Side-chain variation in a minibinder against a Panacea domain protein

The target was the antitoxin SocA-like Panacea domain-containing protein from Bacillota.

Target sequence: MGYNISVRGGVIMSNMMNFAEHIIAVANNNDKFITNLQLQKVMYFSMKTVNADKKFLQNLYDEPFKVWRYGPVVKSVYDKYKIFVSSPIIAQAEIVEDYNIFNDEILKFLDENPFDLVNRSHKEKKWKDNKYKIVFSTSDIEYSLEDVRINNV

Starting minibinder sequence: MPKVTLEELKESVKFFQENPELFSEDAVETAKELAEILKKTEDIEKISKVYEPDILFVFSAYDYLIKKLQ

This is the structural model for those sequences.
Amino acid sequence: MGYNISVRGGVIMSNMMNFAEHIIAVANNNDKFITNLQLQKVMYFSMKTVNADKKFLQNLYDEPFKVWRYGPVVKSVYDKYKIFVSSPIIAQAEIVEDYNIFNDEILKFLDENPFDLVNRSHKEKKWKDNKYKIVFSTSDIEYSLEDVRINNV
Amino acid sequence: MPKVTLEELKESVKFFQENPELFSEDAVETAKELAEILKKTEDIEKISKVYEPDILFVFSAYDYLIKKLQ
């Protein structure tokens, strides 16, 4: 089964959550630690920059990034991994074969300072236009896939 | 569930203020806010209601991010 909704323990996971787990698995397989903040930035910038078909990305993007103080965040992913606070995520995670097209981007952005990635996201029109709607560091304002893919940096 | 101590939070916000070039502008500004609040109260539960993502995502005194930035 290539690209499908994954069922784990009777719970349907979004494709974006499966992508987050793929990223953790790639980090684990490369003996690299990854924090929740890094995970969010790696997800965002890997999806922004990958050379992939629009339909593939549309199918992946089934749960949106939201405008937060610290840049784009997928809420469910944040909630799942916030138990690790800002420490490395210690979890088993599975590679999703179809997402191996992201691996070079994942490793590149994982090596970058996540706060530089936060600053980079803050320069984007979507964040700047909506930052005043952030209350207690979060908002419900969603990035569309077009917002993610627009090249304005 | 890992608990963020008051001491860890104080150390983290101090480190962000002392090394602003390593962090985002919003994180450094939030560290300044938290440092002032921490002078006035030790009630981390009340602080966490306003600053939850800040604390759980950024300021929990995590030295892996610090070491990676070096």
């Amino acid at each position: 089964m290539g690209y499908n909704i994954s069922v784990r323990g009777g719970v349907i996971m979004s494709n974006m959550m499966n992508f987050a787990e793929h990223i953790i698995a790639v980090a684990n397989n490369n003996d690299k630690f990854i924090t929740n903040l890094q995970l969010q930035k790696v997800m965002y910038f890997s999806m922004k920059t990958v050379n992939a078909d629009k339909k593939f990305l549309q199918n992946l993007y089934d749960e949106p990034f939201k405008v937060w103080r610290y840049g784009p965040v997928v809420k469910s992913v944040y909630d799942k991994y916030k138990i690790f606070v800002s420490s490395p995520i210690i979890a088993q995670a599975e590679i999703v074969e179809d997402y191996n097209i992201f691996n070079d981007e994942i490793l590149k952005f994982l090596d970058e300072n996540p706060f530089d990635l936060v600053n980079r996201s803050h320069k984007e029109k979507k964040w700047k236009d909506n930052k005043y709607k952030i209350v207690f560091s979060t908002s419900d304002i969603e990035y569309s896939l077009e917002d993610v893919r627009i090249n304005n940096v | 569930m890992p608990k963020v101590t008051l001491e860890e939070l104080k150390e983290s916000v101090k480190f962000f203020q002392e090394n602003p070039e390593l962090f985002s502008e919003d994180a450094v500004e939030t560290a300044k806010e938290l440092a002032e609040i921490l002078k006035k109260t030790e009630d981390i539960e009340k602080i966490s209601k306003v600053y939850e993502p800040d604390i759980l995502f950024v300021f929990s005194a995590y030295d892996y991010l610090i070491k990676k930035l070096q």

All structures and binding effects described here were predicted by computation, not measured in a laboratory.

1. Pro2Met scored about level with the starting design, which remained the current lead. In the binder's N-terminal loop, proline had rested on target Ile83, whereas methionine reached target Val85. Exchanging one hydrophobic contact for another apparently made little difference.

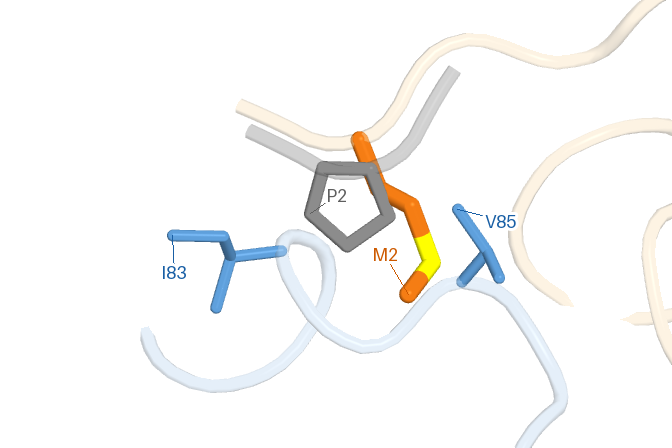
Pro2Met beside target Ile83 and Val85, with the old side chain in gray, the new one in orange and target residues in blue. In every panel, a dashed line is a polar contact in that particular model; the text follows the consensus of the predictions, so the two can differ.

2. Phe23Val scored far below the current lead. The phenylalanine, in the loop after binder helix 1, had lain against target Phe115, while the smaller valine found no lasting partner. Nearby contacts with target Asn113 and Val118 also disappeared, and new polar links to target Arg69 and Tyr70 evidently did not compensate.

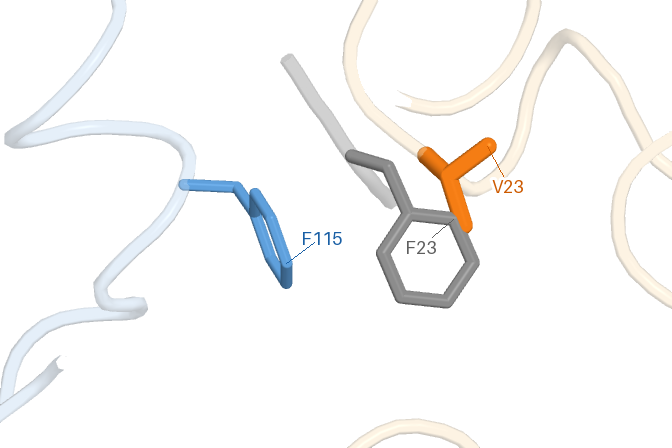
Phe23Val beside target Phe115.

3. Phe16Ile outperformed the starting design in silico by a wide margin and became the current lead. This helix 1 position gave up its contact with target Phe115, as did binder Phe23, and the binder shifted. Along helix 2, Asp26 and Thr30 gained hydrogen bonds to target His122 and Tyr70, respectively, and Glu33 formed a salt bridge with target Arg69. Isoleucine may have let the binder seat better, but Phe23Val had produced several of the same changes, so contacts alone did not explain the gain.

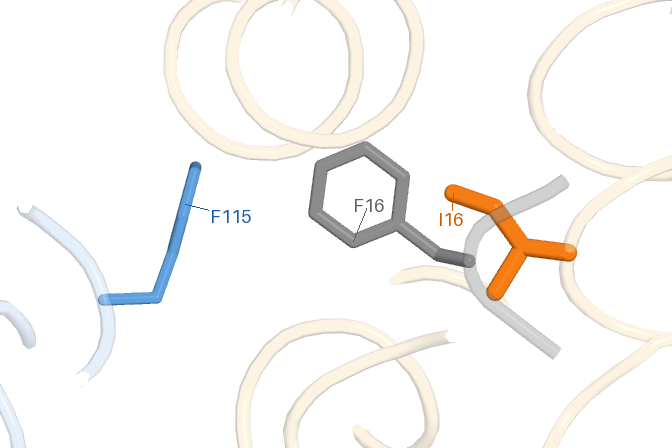
Phe16Ile beside target Phe115.

4. Ala61Leu with Asp63Arg fell far below the current lead. In binder helix 3, Ala61 had touched target Phe115 and Asp63 had hydrogen-bonded to target Ser86. The mutant could not be placed reliably on the target. Crowding by leucine or the long, oppositely charged arginine could have been responsible, but their effects were not separated.

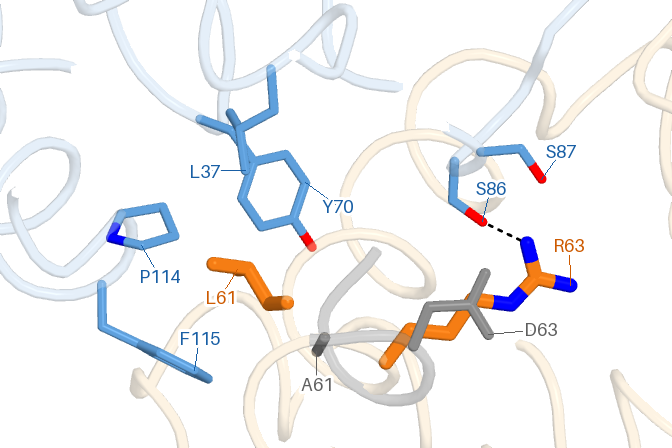
Ala61Leu and Asp63Arg among target Leu37, Tyr70, Ser86, Ser87, Pro114 and Phe115.

5. Tyr51Phe greatly underperformed the current lead in silico. Without its hydroxyl, this helix 3 residue no longer held against target Phe136. The binder moved, recovering its earlier loop contacts and losing the helix 2 links gained with Phe16Ile. The hydroxyl may therefore have helped to maintain the lead's orientation.

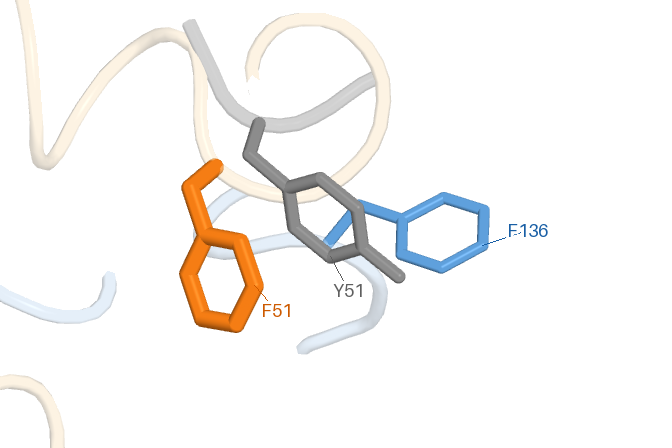
Tyr51Phe beside target Phe136.

6. Asp26Glu with Phe57Tyr roughly matched the current lead and was not kept. Binder Glu26 traded the hydrogen bond to target His122 for packing on His122 and Tyr70 and a salt bridge with Arg69. In helix 3, Tyr57 stayed against target Tyr70 and Phe115 but left Leu37. Preserving the acid and the aromatic ring seemed sufficient.

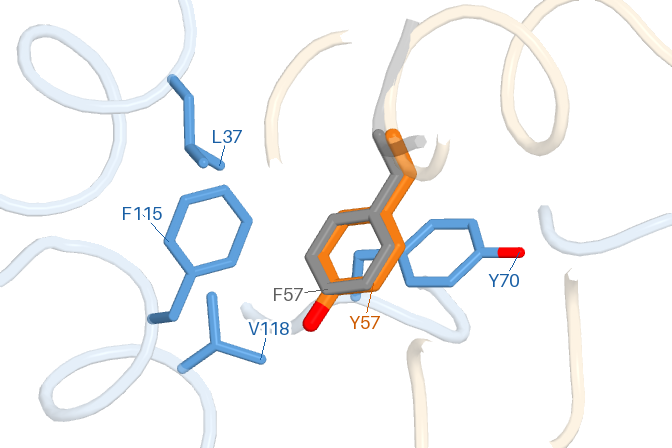
Phe57Tyr among target Leu37, Tyr70, Phe115 and Val118.

7. Glu52Gln with Leu56Tyr scored on a par with the current lead, which stood. Neutralizing binder position 52 in helix 3 removed a salt bridge with target Lys82 and a hydrogen bond to Tyr78, but also a likely repulsion from target Asp79. Binder Tyr56 kept the contact with target Val85 and exchanged Tyr78 for Lys82. Gains and losses may have cancelled.

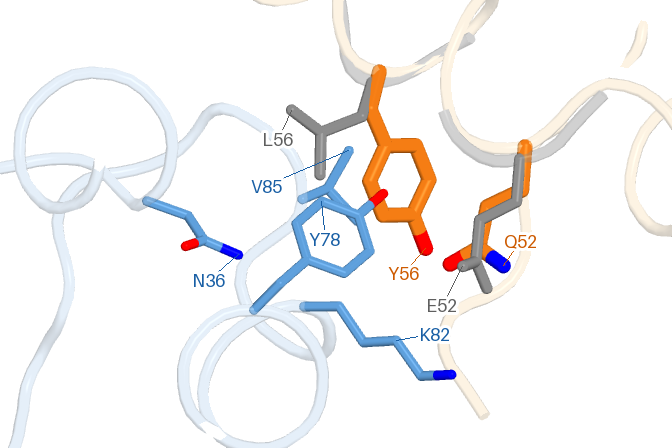
Leu56Tyr and Glu52Gln near target Asn36, Tyr78, Lys82 and Val85.

8. Asp26Gln made no appreciable difference in silico and was set aside. Glutamine lay against target Tyr70 and His122, replacing aspartate's hydrogen bond to the histidine. Neither that bond nor the negative charge appeared essential.

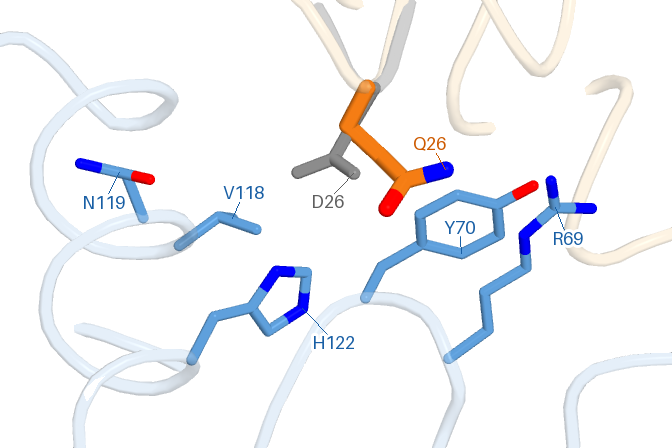
Asp26Gln among target Arg69, Tyr70, Val118, Asn119 and His122.

9. Ser24Trp with Phe59Lys came out about even with the current lead and was not adopted. The binder's loop serine had only grazed target Phe115, whereas tryptophan covered both Asn113 and Phe115. In helix 3, Lys59 retained phenylalanine's contact with target Val85, presumably through its methylene groups. The added packing brought no net advantage.

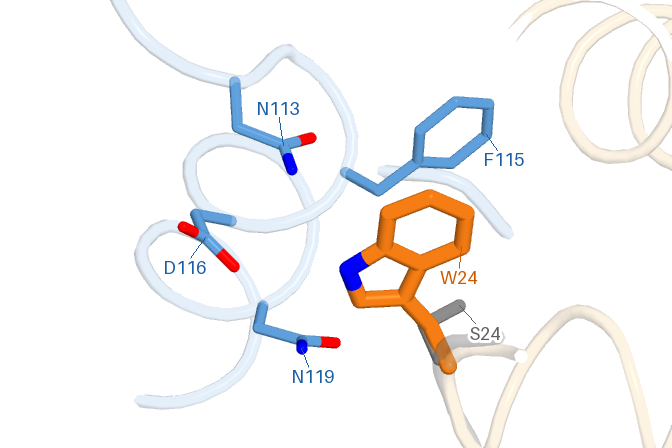
Ser24Trp near target Asn113, Phe115, Asp116 and Asn119.

10. With Phe57Lys, the binder scored far below the current lead. The ring had nestled among target Leu37, Tyr70 and Phe115, and without it no dependable binding arrangement emerged. Since tyrosine had been tolerated in mutant 6, the likely cause was replacing an aromatic ring with a charge in hydrophobic surroundings.

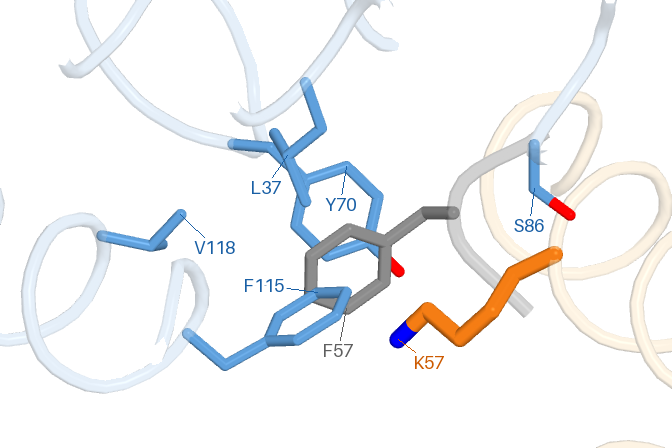
Phe57Lys among target Leu37, Tyr70, Ser86, Phe115 and Val118.

11. Thr30Leu with Tyr51Met underperformed the current lead heavily in silico. Binder Leu30 touched target Arg69 but could not supply threonine's hydrogen bond to target Tyr70, and binder Asp54 also lost its hold on that tyrosine. Binder Met51 still met target Phe136. Disrupted bonding around Tyr70 was a plausible cause, although position 51 had already proved sensitive and either mutation could have contributed.

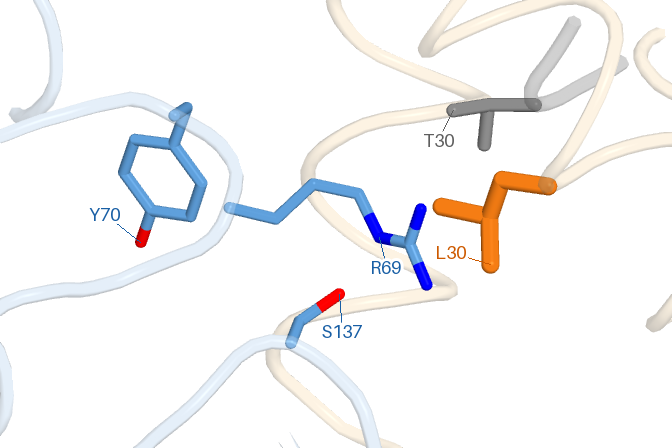
Thr30Leu near target Arg69, Tyr70 and Ser137.

12. Pro2Val with Ile66Lys scored much like the current lead, leaving it in place. Proline had touched target Lys82, Ile83 and Val85, but valine made no persistent contact. Binder Lys3 moved against target Lys82 and Ile83 instead, bringing positive charges together. Binder position 66 stayed off the interface with either side chain.

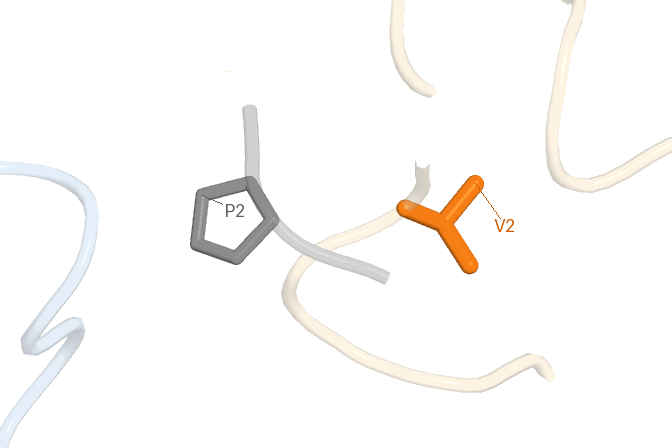
Pro2Val, with the old binder overlaid on the new pose and no target residue near enough to be drawn.

13. Pro2Val with Asp63Glu was neutral in silico, and the current lead was retained. Here valine did reach target Lys82 and Val85. Binder Glu63 remained against target Ser86 without aspartate's hydrogen bond, suggesting that loss of this bond alone had not accounted for mutant 4.

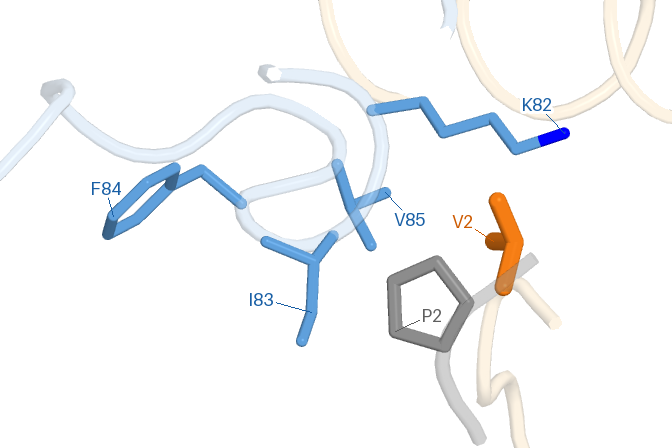
Pro2Val near target Lys82, Ile83, Phe84 and Val85.

14. Asp26Phe scored below the current lead. The ring lay against target His122 and Trp127, and the hydrogen bond to His122 vanished. Glutamate and glutamine had also given up that bond without a net penalty, so a bulky, nonpolar ring probably suited this site less well than a polar side chain.

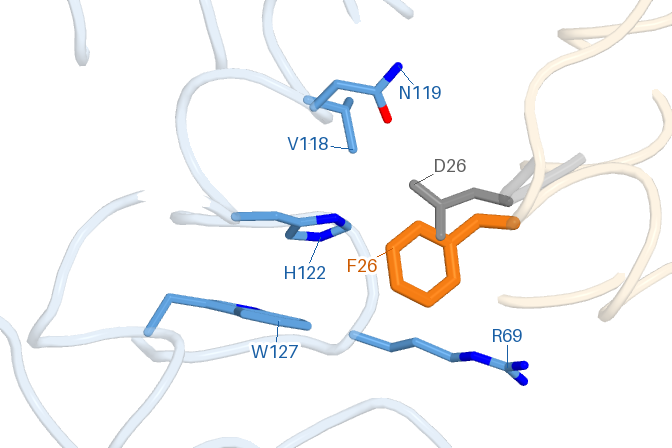
Asp26Phe among target Arg69, Val118, Asn119, His122 and Trp127.

15. Pro53Val with Ser60Ala roughly tied with the current lead and was not carried forward. In binder helix 3, valine kept proline's contacts with target Trp68 and Ser137 and added Tyr70 and Tyr78, while binder Leu56 lost touch with Tyr78. Alanine, like serine, only brushed the target. Packing seemed to have been redistributed with little benefit.

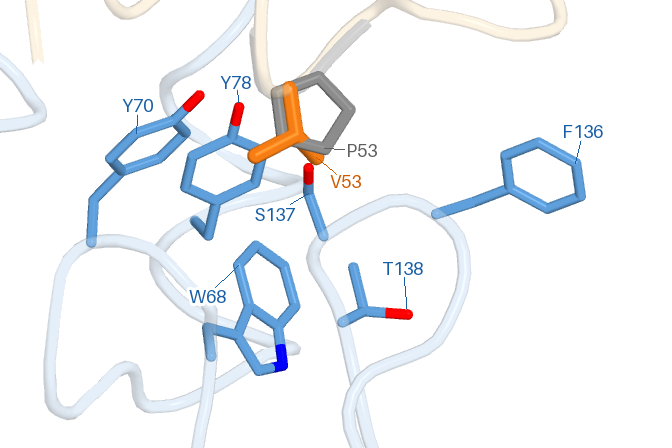
Pro53Val among target Trp68, Tyr70, Tyr78, Phe136, Ser137 and Thr138.

16. Lys3Leu with Phe59Lys scored above the current lead and replaced it. Binder Lys3 had lacked a stable partner, whereas leucine settled on target Lys82 and Ile83. Binder Lys59 maintained contact with target Val85, now joined by binder Val4, and binder Glu29 gained a salt bridge with target Arg69. Leucine plausibly filled the site without the like-charge pairing seen in mutant 12, although neither mutation was tested alone.

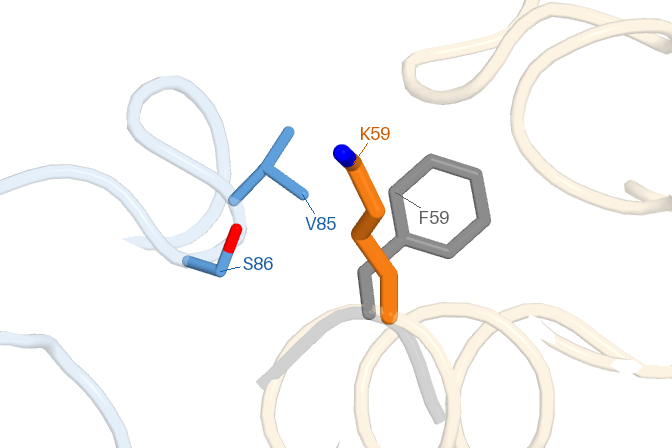
Phe59Lys beside target Val85 and Ser86.

17. Glu29Gln performed about as well in silico as the current lead, which was kept. The helix 2 salt bridge with target Arg69 dwindled to a glancing contact. It may have been dispensable because binder Glu33 and Asp54 also paired with that arginine.

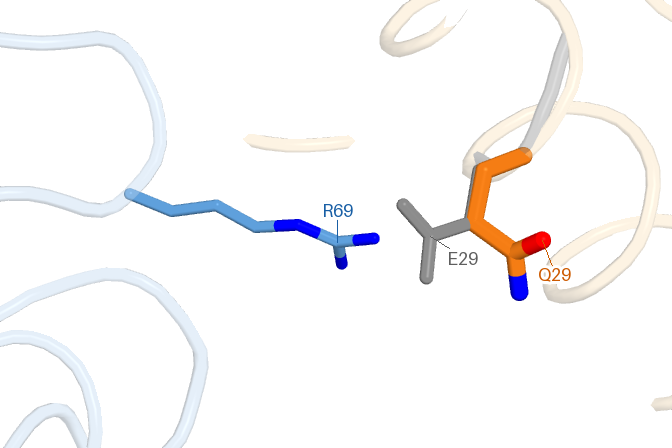
Glu29Gln beside target Arg69.

The best design overall was mutant 16, carrying Lys3Leu, Phe16Ile and Phe59Lys. It scored far above the starting design, and its interface was predicted with confidence.

Final sequence: MPLVTLEELKESVKFIQENPELFSEDAVETAKELAEILKKTEDIEKISKVYEPDILFVKSAYDYLIKKLQ

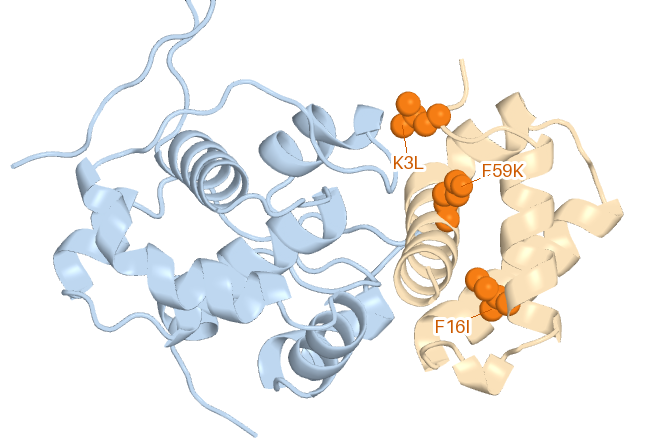
The final complex, with the target in pale blue, the binder in pale orange and side chains that differ from the start as orange spheres.

Against this target, the predictions favored an interface carried by binder helix 3. It placed an aromatic ring at position 57 against target Tyr70 and Phe115, Tyr51 against target Phe136, and Ala61 and Tyr64 against target Phe115. Binder Asp54, with Thr30 and Glu33 from helix 2, supplied acidic and hydrogen-bonding partners for target Arg69 and Tyr70, while a polar residue at position 26 suited target His122. The predictions also preferred isoleucine to phenylalanine at binder position 16, and favored Leu3 together with Lys59 along the target's Lys82 to Val85 stretch.

They disfavored lysine at binder position 57, phenylalanine at 26 or 51 and, in the starting design, valine at 23, as well as the pairs Ala61Leu with Asp63Arg and Thr30Leu with Tyr51Met. Binder positions 2, 24, 29, 52, 53, 56, 60 and 66 tolerated the mutations tried, and extra contacts alone did not ensure better predicted binding.